# Predicted effects of mutations in a three-helix minibinder against an HPr domain-containing protein

## Starting design

The target was an HPr domain-containing protein from an unclassified Lachnospiraceae bacterium. HPr proteins are best known as phosphate carriers in bacterial sugar uptake.

Target sequence: MKSVNIVLNSIEKANNFVRDMGSIEGNAVISFGRYYINAKSLLGVFSLDLTKPLELESGNWKEEYDVLVHKYMTDCKERK

The binder was a 72-residue minibinder with three helices.

Starting binder sequence: NSESSRARLKRKIRKLFKKLLRKSFGIDPDEVEEDLFDSLIRQMLEESPESLEELAEEFERKIERLEEEENN

The two are predicted to dock like this:
């Protein structure tokens, strides 16, 4: 089980992210507060507060997923 | 002027999606180009809800959840 923090603060980023999540095996979920949202659902992802960092989790995480997700992890300041 | 229920539902969906974008991205939905706006709605219909009515209901539910989190 692995989780990473992501930022999807533009429509294009969020749209591309959902497409990328559709290409991986297994389940991927975003946790926001007490809610868990299917990361492969466009409607689900667009219903989150995307102005804030989100936590992406997957139980079947492979190293190749790190490359896929990297562009959503760091384009802005991570701490500030 | 008679208006199909489908046209009325489309107008409702567009209004709801504008509100959703404001809550989710913190943007002014009037700044989103209409072609992009419509494209996103079409994608959501193709990938999730089976009908316009179901999509509208999902938008309402999601907006309500976001508004509740703002008030807590």
């Amino acid at each position: 089980m692995k989780s990473v923090n992501i930022v999807l603060n533009s429509i294009e980023k969020a749209n591309n992210f959902v497409r990328d999540m559709g290409s991986i095996e297994g389940n991927a979920v975003i946790s926001f507060g007490r809610y868990y949202i299917n990361a492969k659902s466009l409607l689900g992802v667009f219903s989150l507060d995307l102005t804030k960092p989100l936590e992406l989790e997957s139980g079947n995480w492979k190293e190749e997923y790190d490359v896929l997700v990297h562009k959503y992890m760091t384009d802005c300041k991570e701490r500030k | 002027n008679s208006e199909s229920s489908r046209a009325r539902l489309k107008r409702k969906i567009r209004k709801l999606f504008k509100k959703l974008l404001r809550k989710s991205f913190g943007i002014d939905p009037d700044e989103v180009e209409e072609d992009l706006f419509d494209s996103l709605i079409r994608q959501m219909l193709e990938e999730s809800p089976e009908s316009l009515e179901e999509l509208a209901e999902e938008f309402e539910r999601k907006i309500e959840r976001l508004e509740e989190e703002e008030n807590n």

The structures and binding effects reported here are plausible, but all were computed and none was measured.

In the starting model, binder helix 1 lay along target Phe46. Its Phe25 entered a mostly nonpolar pocket formed by target Asn9, Ser10, Ile11, Ala14, Phe46 and Leu50, and the neighboring Ser24 hydrogen-bonded to the target backbone at Phe46 and Leu48. Binder loop residues Ile27 and Val32 covered target Ile11. Helix 2 placed Leu40 and Met44 against the target's Leu42, Leu43 and Phe46, while helix 3 ran past target Leu43 and Ser47 toward Phe32 and Tyr35. Each round below was compared with the best design up to that point, called the reference.

## Round 1: L20P, F25H, I27F

With L20P, F25H and I27F, this binder was predicted to grip the target far worse, so the reference stayed as it was. Leu20 had made only slight contact with target Phe46 and Ser47, Phe25 had filled the pocket, and Ile27 had covered Ile11. The variant had no dependable predicted placement, so its new contacts cannot be read. Proline within helix 1 probably disturbed the helix, but the three mutations were not separated.

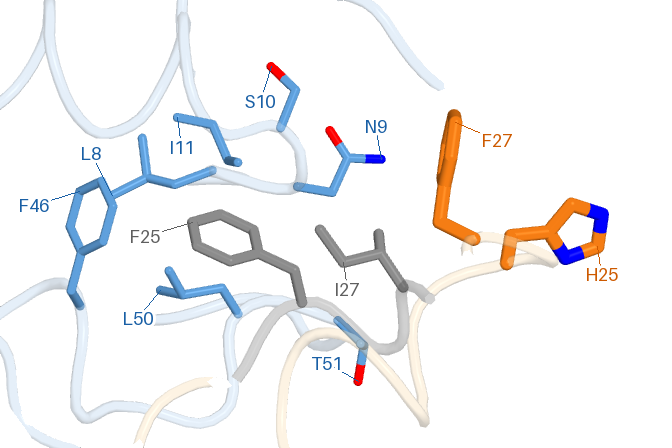
Close-up of F25H and I27F laid onto the earlier design's pose, near target Asn9, Ile11, Phe46 and Leu50, with the old side chains gray, the new ones orange and the target blue. Throughout, dashed lines are the polar contacts of just the one model drawn; the text goes by what most predictions agree on, which may be fewer bonds.

## Round 2: D38S, F59I, E70Q

D38S, F59I and E70Q binding outlook: likely positive, with a plain predicted gain. All three were carried forward into the reference. Residue 38, on helix 2, had no steady target contact before or after. On helix 3, Ile59 kept the nonpolar contact that Phe59 had made with target Leu43, and Gln70 gained contact with target Asp49. Removing a negative charge beside that aspartate may have helped, though the gain belongs to the set as a whole.

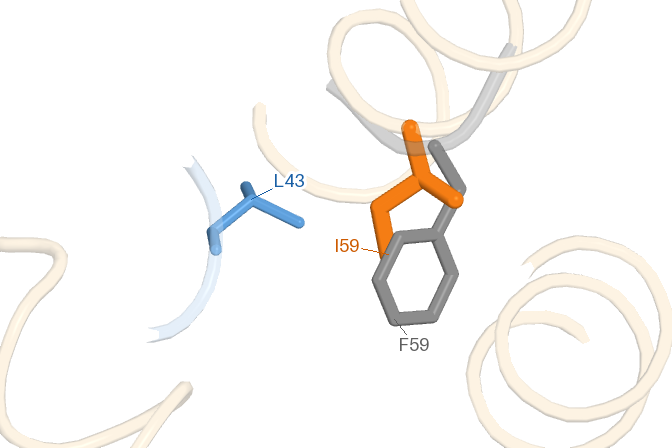
Close-up of F59I beside target Leu43.

## Round 3: V32S, R65A

Substitution set V32S, R65A; predicted standing against the reference: underperforms it. Neither mutation was kept. Val32, in the loop after helix 1, had covered target Ile11, and Arg65, on helix 3, had lain against Phe32 and Tyr35. Serine and alanine made no steady contact in their place, and binder Leu21 and Ile27 also lost Ile11. The likely cause was lost nonpolar and side-chain contact, but the two mutations cannot be ranked.

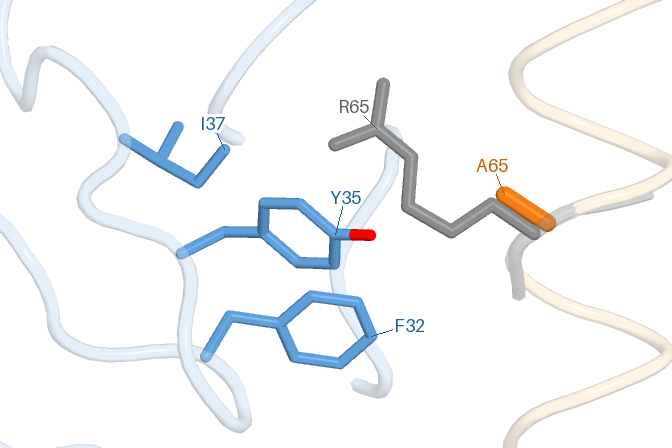
Close-up of R65A near target Phe32, Tyr35 and Ile37.

## Round 4: D28P, E34D, K62H

With D28P, E34D and K62H, this binder was predicted to grip the target worse, and the reference was unchanged. Residues 28 and 34 had no steady target contact in either design. On helix 3, His62 kept Lys62's contacts with target Leu43 and Ser47 and even added a hydrogen bond to Ser47. Elsewhere, binder Leu21 and Ile27 lost Ile11, and Phe25 lost Ala14. Those losses fit the weaker prediction, but do not show which mutation caused them.

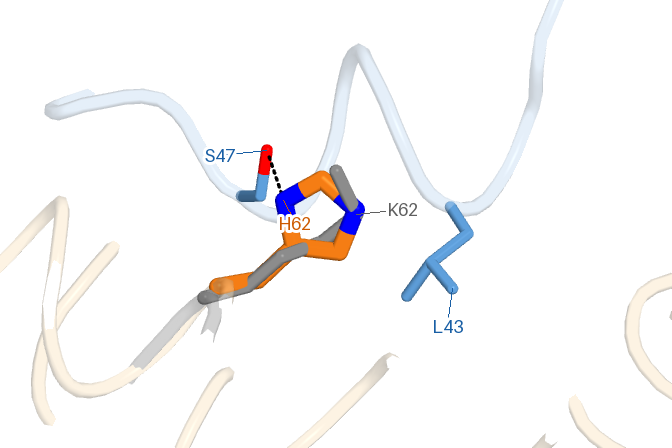
Close-up of K62H beside target Leu43 and Ser47.

## Round 5: S24K, V32W, E69S

S24K, V32W and E69S binding outlook: likely strongly negative. The reference was retained. Ser24 had hydrogen-bonded through its side chain to the backbone of target Phe46 and Leu48, and its own backbone had bonded to that of Leu50. Val32 had covered Ile11, and Glu69 had lain against Phe32. No reliable pose was predicted for the variant. Lysine and tryptophan are much larger than the residues they replaced, so crowding is a reasonable inference, but not one the model confirms.

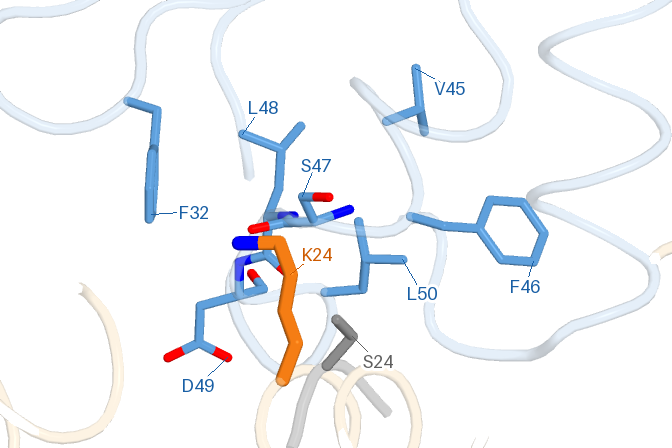
Close-up of S24K laid onto the earlier design's pose, near target Phe46, Leu48 and Leu50.

## Round 6: F25L, L36E

Substitution set F25L, L36E; predicted standing against the reference: matches it. The reference was not replaced. Leu25 kept every pocket contact of Phe25 except the one with target Ala14. Glu36, on helix 2, still touched Ile11, as Leu36 had. Ser24 lost its hydrogen bond to the backbone of Leu48, while binder Leu40 gained Ile11. Leucine probably sufficed in the pocket because it is also nonpolar.

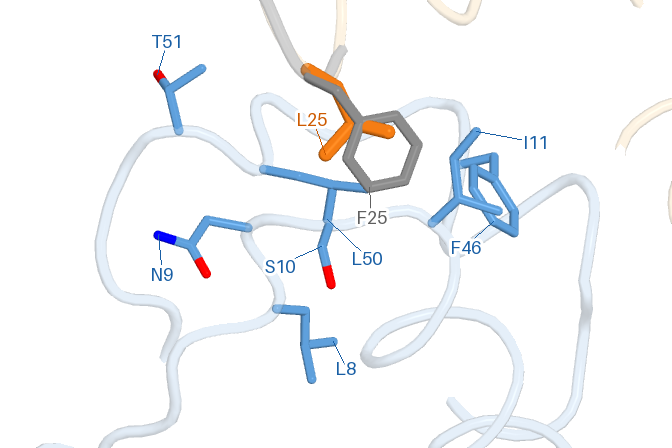
Close-up of F25L among target Asn9, Ser10, Ile11, Phe46 and Leu50.

## Round 7: L20Q, Q70R

With L20Q and Q70R, this binder was predicted to grip the target far worse, and neither mutation was adopted. On helix 1, Leu20 had made nonpolar contact with target Phe46 and Ser47; Gln20 instead hydrogen-bonded to the backbone of Phe46. On helix 3, Arg70 lost the contact Gln70 had made with Asp49. Placing a polar side chain where leucine had met Phe46 was probably costly, but the pair was not separated.

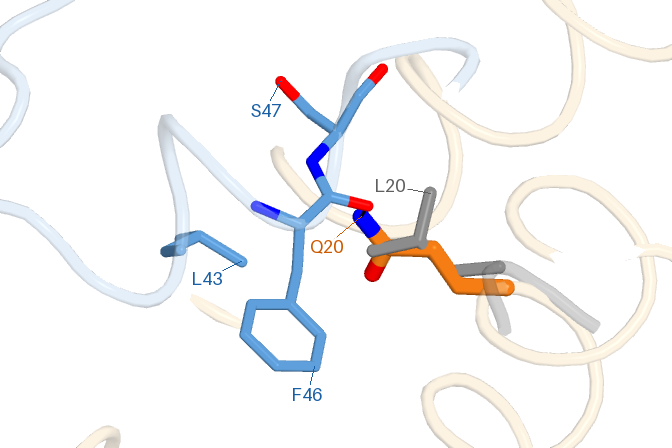
Close-up of L20Q near target Leu43, Phe46 and Ser47.

## Round 8: A7P, L36E

A7P and L36E binding outlook: likely neutral. The reference stood. Residue 7, near the start of helix 1, had no steady target contact as alanine or proline. Glu36 again kept the contact with target Ile11. The simplest inference is that neither site matters much, since no interface contact changed.

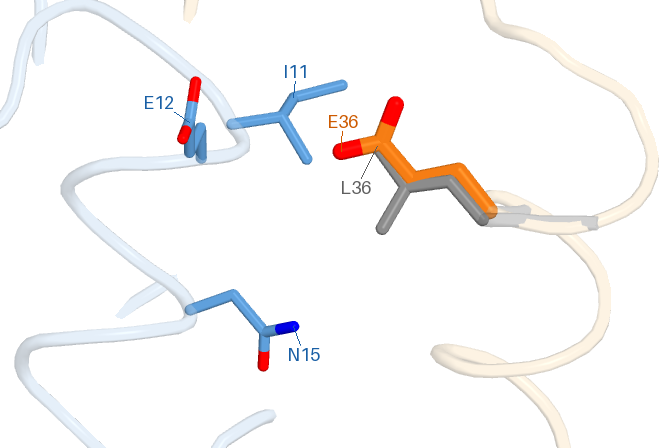
Close-up of L36E near target Ile11, Glu12 and Asn15.

## Round 9: E58K, R65K, E69D

Substitution set E58K, R65K, E69D; predicted standing against the reference: matches it. None of the three was carried forward. All sit on helix 3. Lys58 kept Glu58's contact with target Leu43 despite the reversed charge. Lys65 lost Phe32 and retained only a slight touch on Tyr35, and the shorter Asp69 hardly reached Phe32. The contacts do not explain why these losses carried no predicted cost.

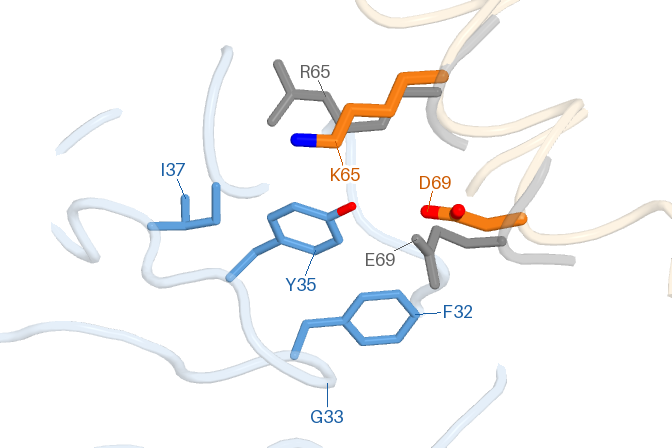
Close-up of E69D and R65K near target Phe32 and Tyr35.

## Round 10: S24A, F25H, L36K

With S24A, F25H and L36K, this binder was predicted to grip the target far worse, so the reference remained. Ala24 lost all of Ser24's hydrogen bonds and made only weak contacts. His25 kept target Phe46 and Leu50 but lost Asn9, Ser10, Ile11 and Ala14. Lys36 gave up Ile11 for a marginal touch on Glu12. Histidine is more polar than phenylalanine and probably suited the pocket poorly, although the lost hydrogen bonds may have mattered as much.

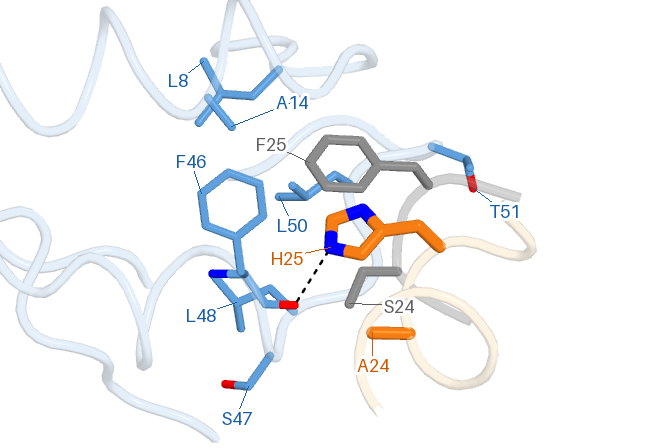
Close-up of F25H and S24A near target Ala14, Phe46, Leu48 and Leu50.

## Round 11: F25L, I27V

F25L and I27V binding outlook: likely neutral. The reference was kept. Leu25 again held most of the pocket, missing only target Ala14, while the smaller Val27 made weaker contact with Ile11. Ser24 lost its bond to the Leu48 backbone, yet no net penalty was predicted. Both replacements stayed nonpolar, which may be why they were tolerated.

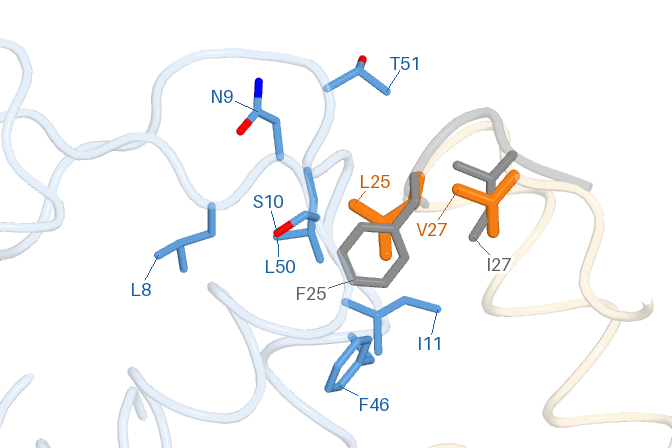
Close-up of F25L and I27V near target Ile11, Phe46 and Leu50.

## Round 12: M44I, E69W

Substitution set M44I, E69W; predicted standing against the reference: outperforms it, by a plain margin. Both mutations were carried forward. On helix 2, Ile44 kept target Leu43 and added Leu42. On helix 3, Glu69 had touched only Phe32, whereas Trp69 reached Phe32, Tyr35 and Leu48. The large aromatic side chain probably suited this nonpolar, aromatic patch, but the two mutations share the credit.

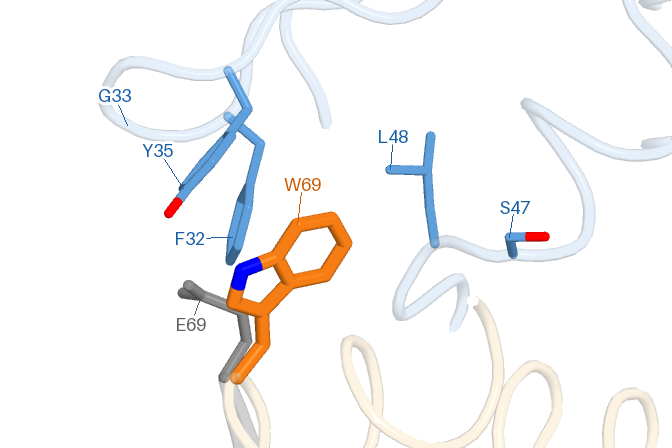
Close-up of E69W near target Phe32, Tyr35 and Leu48.

## Round 13: F25L, E50M

With F25L and E50M, this binder was predicted to grip the target about the same, and the reference was not changed. Leu25 once more lost only target Ala14 from the pocket. Residue 50, in the loop between helices 2 and 3, had no steady contact as glutamate or methionine, so little effect would be expected from it.

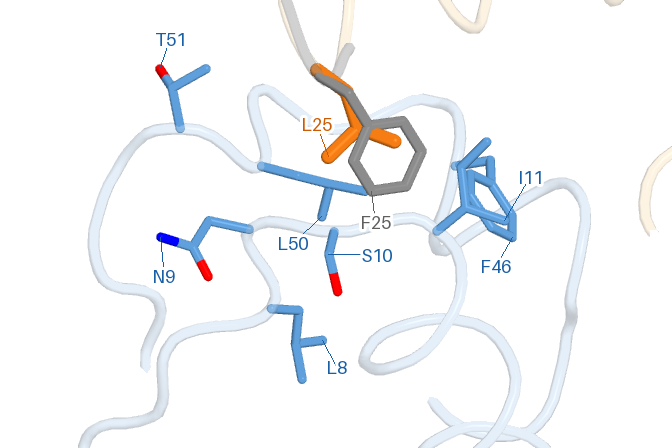
Close-up of F25L among target Asn9, Ser10, Ile11, Phe46 and Leu50.

## Round 14: L21V, S24V, E47I

L21V, S24V and E47I binding outlook: likely strongly negative. The reference was unaltered. Leu21 had touched target Ile11 and Phe46, Ser24 had made its backbone hydrogen bonds, and Glu47, on helix 2, had hydrogen-bonded to Ser41 and to the backbone of Leu42. The variant could not be placed with confidence. Neither the valine nor the isoleucine side chain can form hydrogen bonds, a probable but unisolated cause.

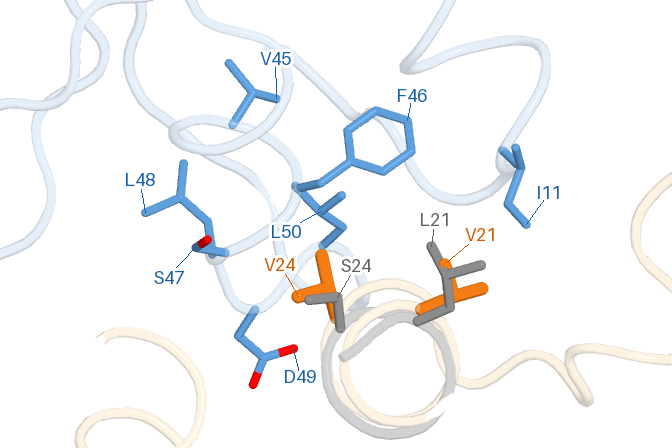
Close-up of S24V and L21V laid onto the earlier design's pose, near target Ile11, Phe46, Leu48 and Leu50.

## Round 15: S24G, F25G, E47S

Substitution set S24G, F25G, E47S; predicted standing against the reference: underperforms it by a wide margin. None was kept. Gly24 retained only the backbone-to-backbone bond with target Leu50. Gly25 left the pocket nearly empty, with faint contact to Leu50 and Thr51. Ser47 lost both Ser41 and Leu42. The combined loss of side-chain contact probably explains the result, without showing which site cost most.

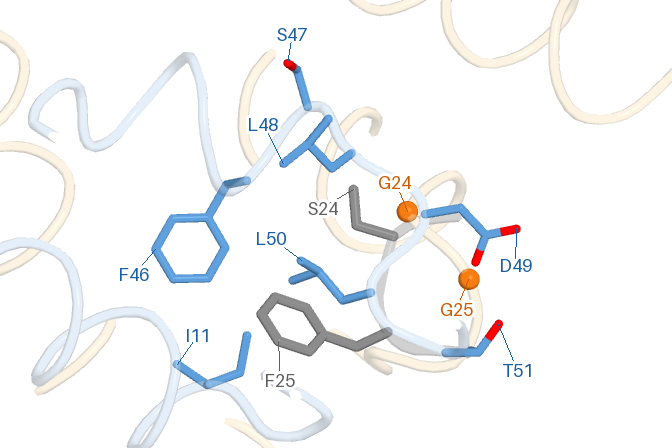
Close-up of F25G and S24G near target Ile11, Phe46, Leu48 and Leu50.

## Round 16: L36E, I44M, K62H

With L36E, I44M and K62H, this binder was predicted to grip the target worse, and the reference held. Glu36 still touched target Ile11, and His62 kept Leu43 and Ser47. Met44 retained Leu43 but lost Leu42, as did binder Leu40. That lost nonpolar contact may have contributed, but it cannot be assigned as the sole cause.

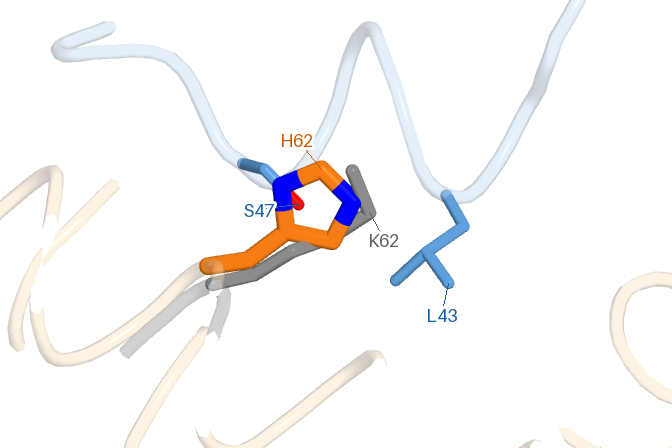
Close-up of K62H beside target Leu43 and Ser47.

## Round 17: L36E, K62H

L36E and K62H binding outlook: likely negative. The reference again stayed in place. Glu36 kept target Ile11; His62 kept Leu43 and Ser47 and added a hydrogen bond to Ser47. The contacts therefore do not explain the decline. Because L36E had been neutral in two other pairs, K62H is the likelier source, perhaps because histidine usually carries less positive charge than lysine.

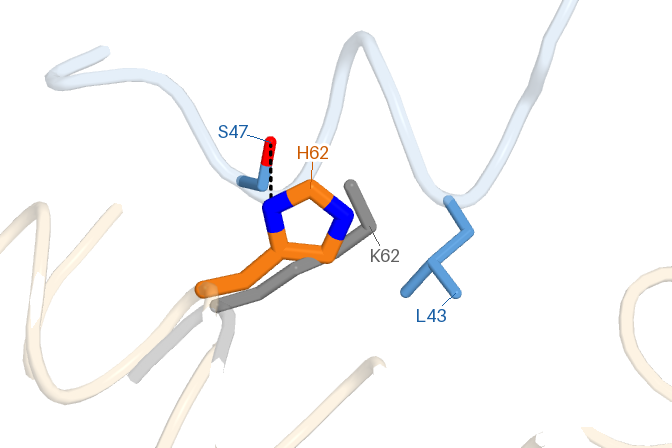
Close-up of K62H beside target Leu43 and Ser47.

## Final design

The overall best was the design from round 12, which combined D38S, M44I, F59I, E69W and E70Q. It was predicted to bind far better than the starting design, with a confidently modelled interface.

Final binder sequence: NSESSRARLKRKIRKLFKKLLRKSFGIDPDEVEEDLFSSLIRQILEESPESLEELAEEIERKIERLEEWQNN

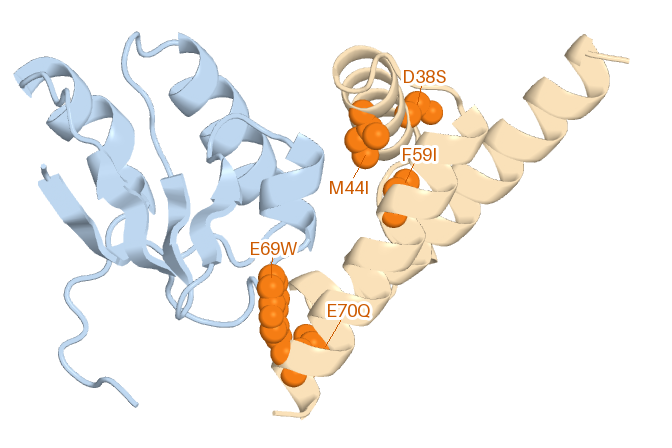
The whole final complex, with the target pale blue, the binder pale orange and the side chains that differ from the start shown as orange spheres.

## What this target wants from a binder

The predictions favor a nonpolar side chain at binder position 25, facing target Ile11, Phe46 and Leu50. Leucine matched phenylalanine in three pairings, whereas sets containing histidine or glycine were far worse. They also favor keeping Ser24, whose side chain reaches the target backbone at Phe46 and Leu48: every set replacing it with lysine, alanine, valine or glycine fell sharply, though always alongside other changes.

Leucine at 20 and 21, valine at 32 and glutamate at 47 look worth keeping on similar, confounded evidence. Position 27 appears to accept valine in place of isoleucine. Around target Leu42 and Leu43, nonpolar residues at 44 and 59 fit the better designs. At 69, a large aromatic residue facing Phe32, Tyr35 and Leu48 accompanied a gain, and at 70 an uncharged glutamine beside Asp49 did too.

Lysine at 62 is best left alone, since all three sets with histidine were predicted to be worse. Position 36 tolerated glutamate, and positions 7 and 50, away from steady contact, offered little to gain. The main things to avoid are polar or missing side chains in the Phe25 pocket and the loss of Ser24's hydrogen bonds.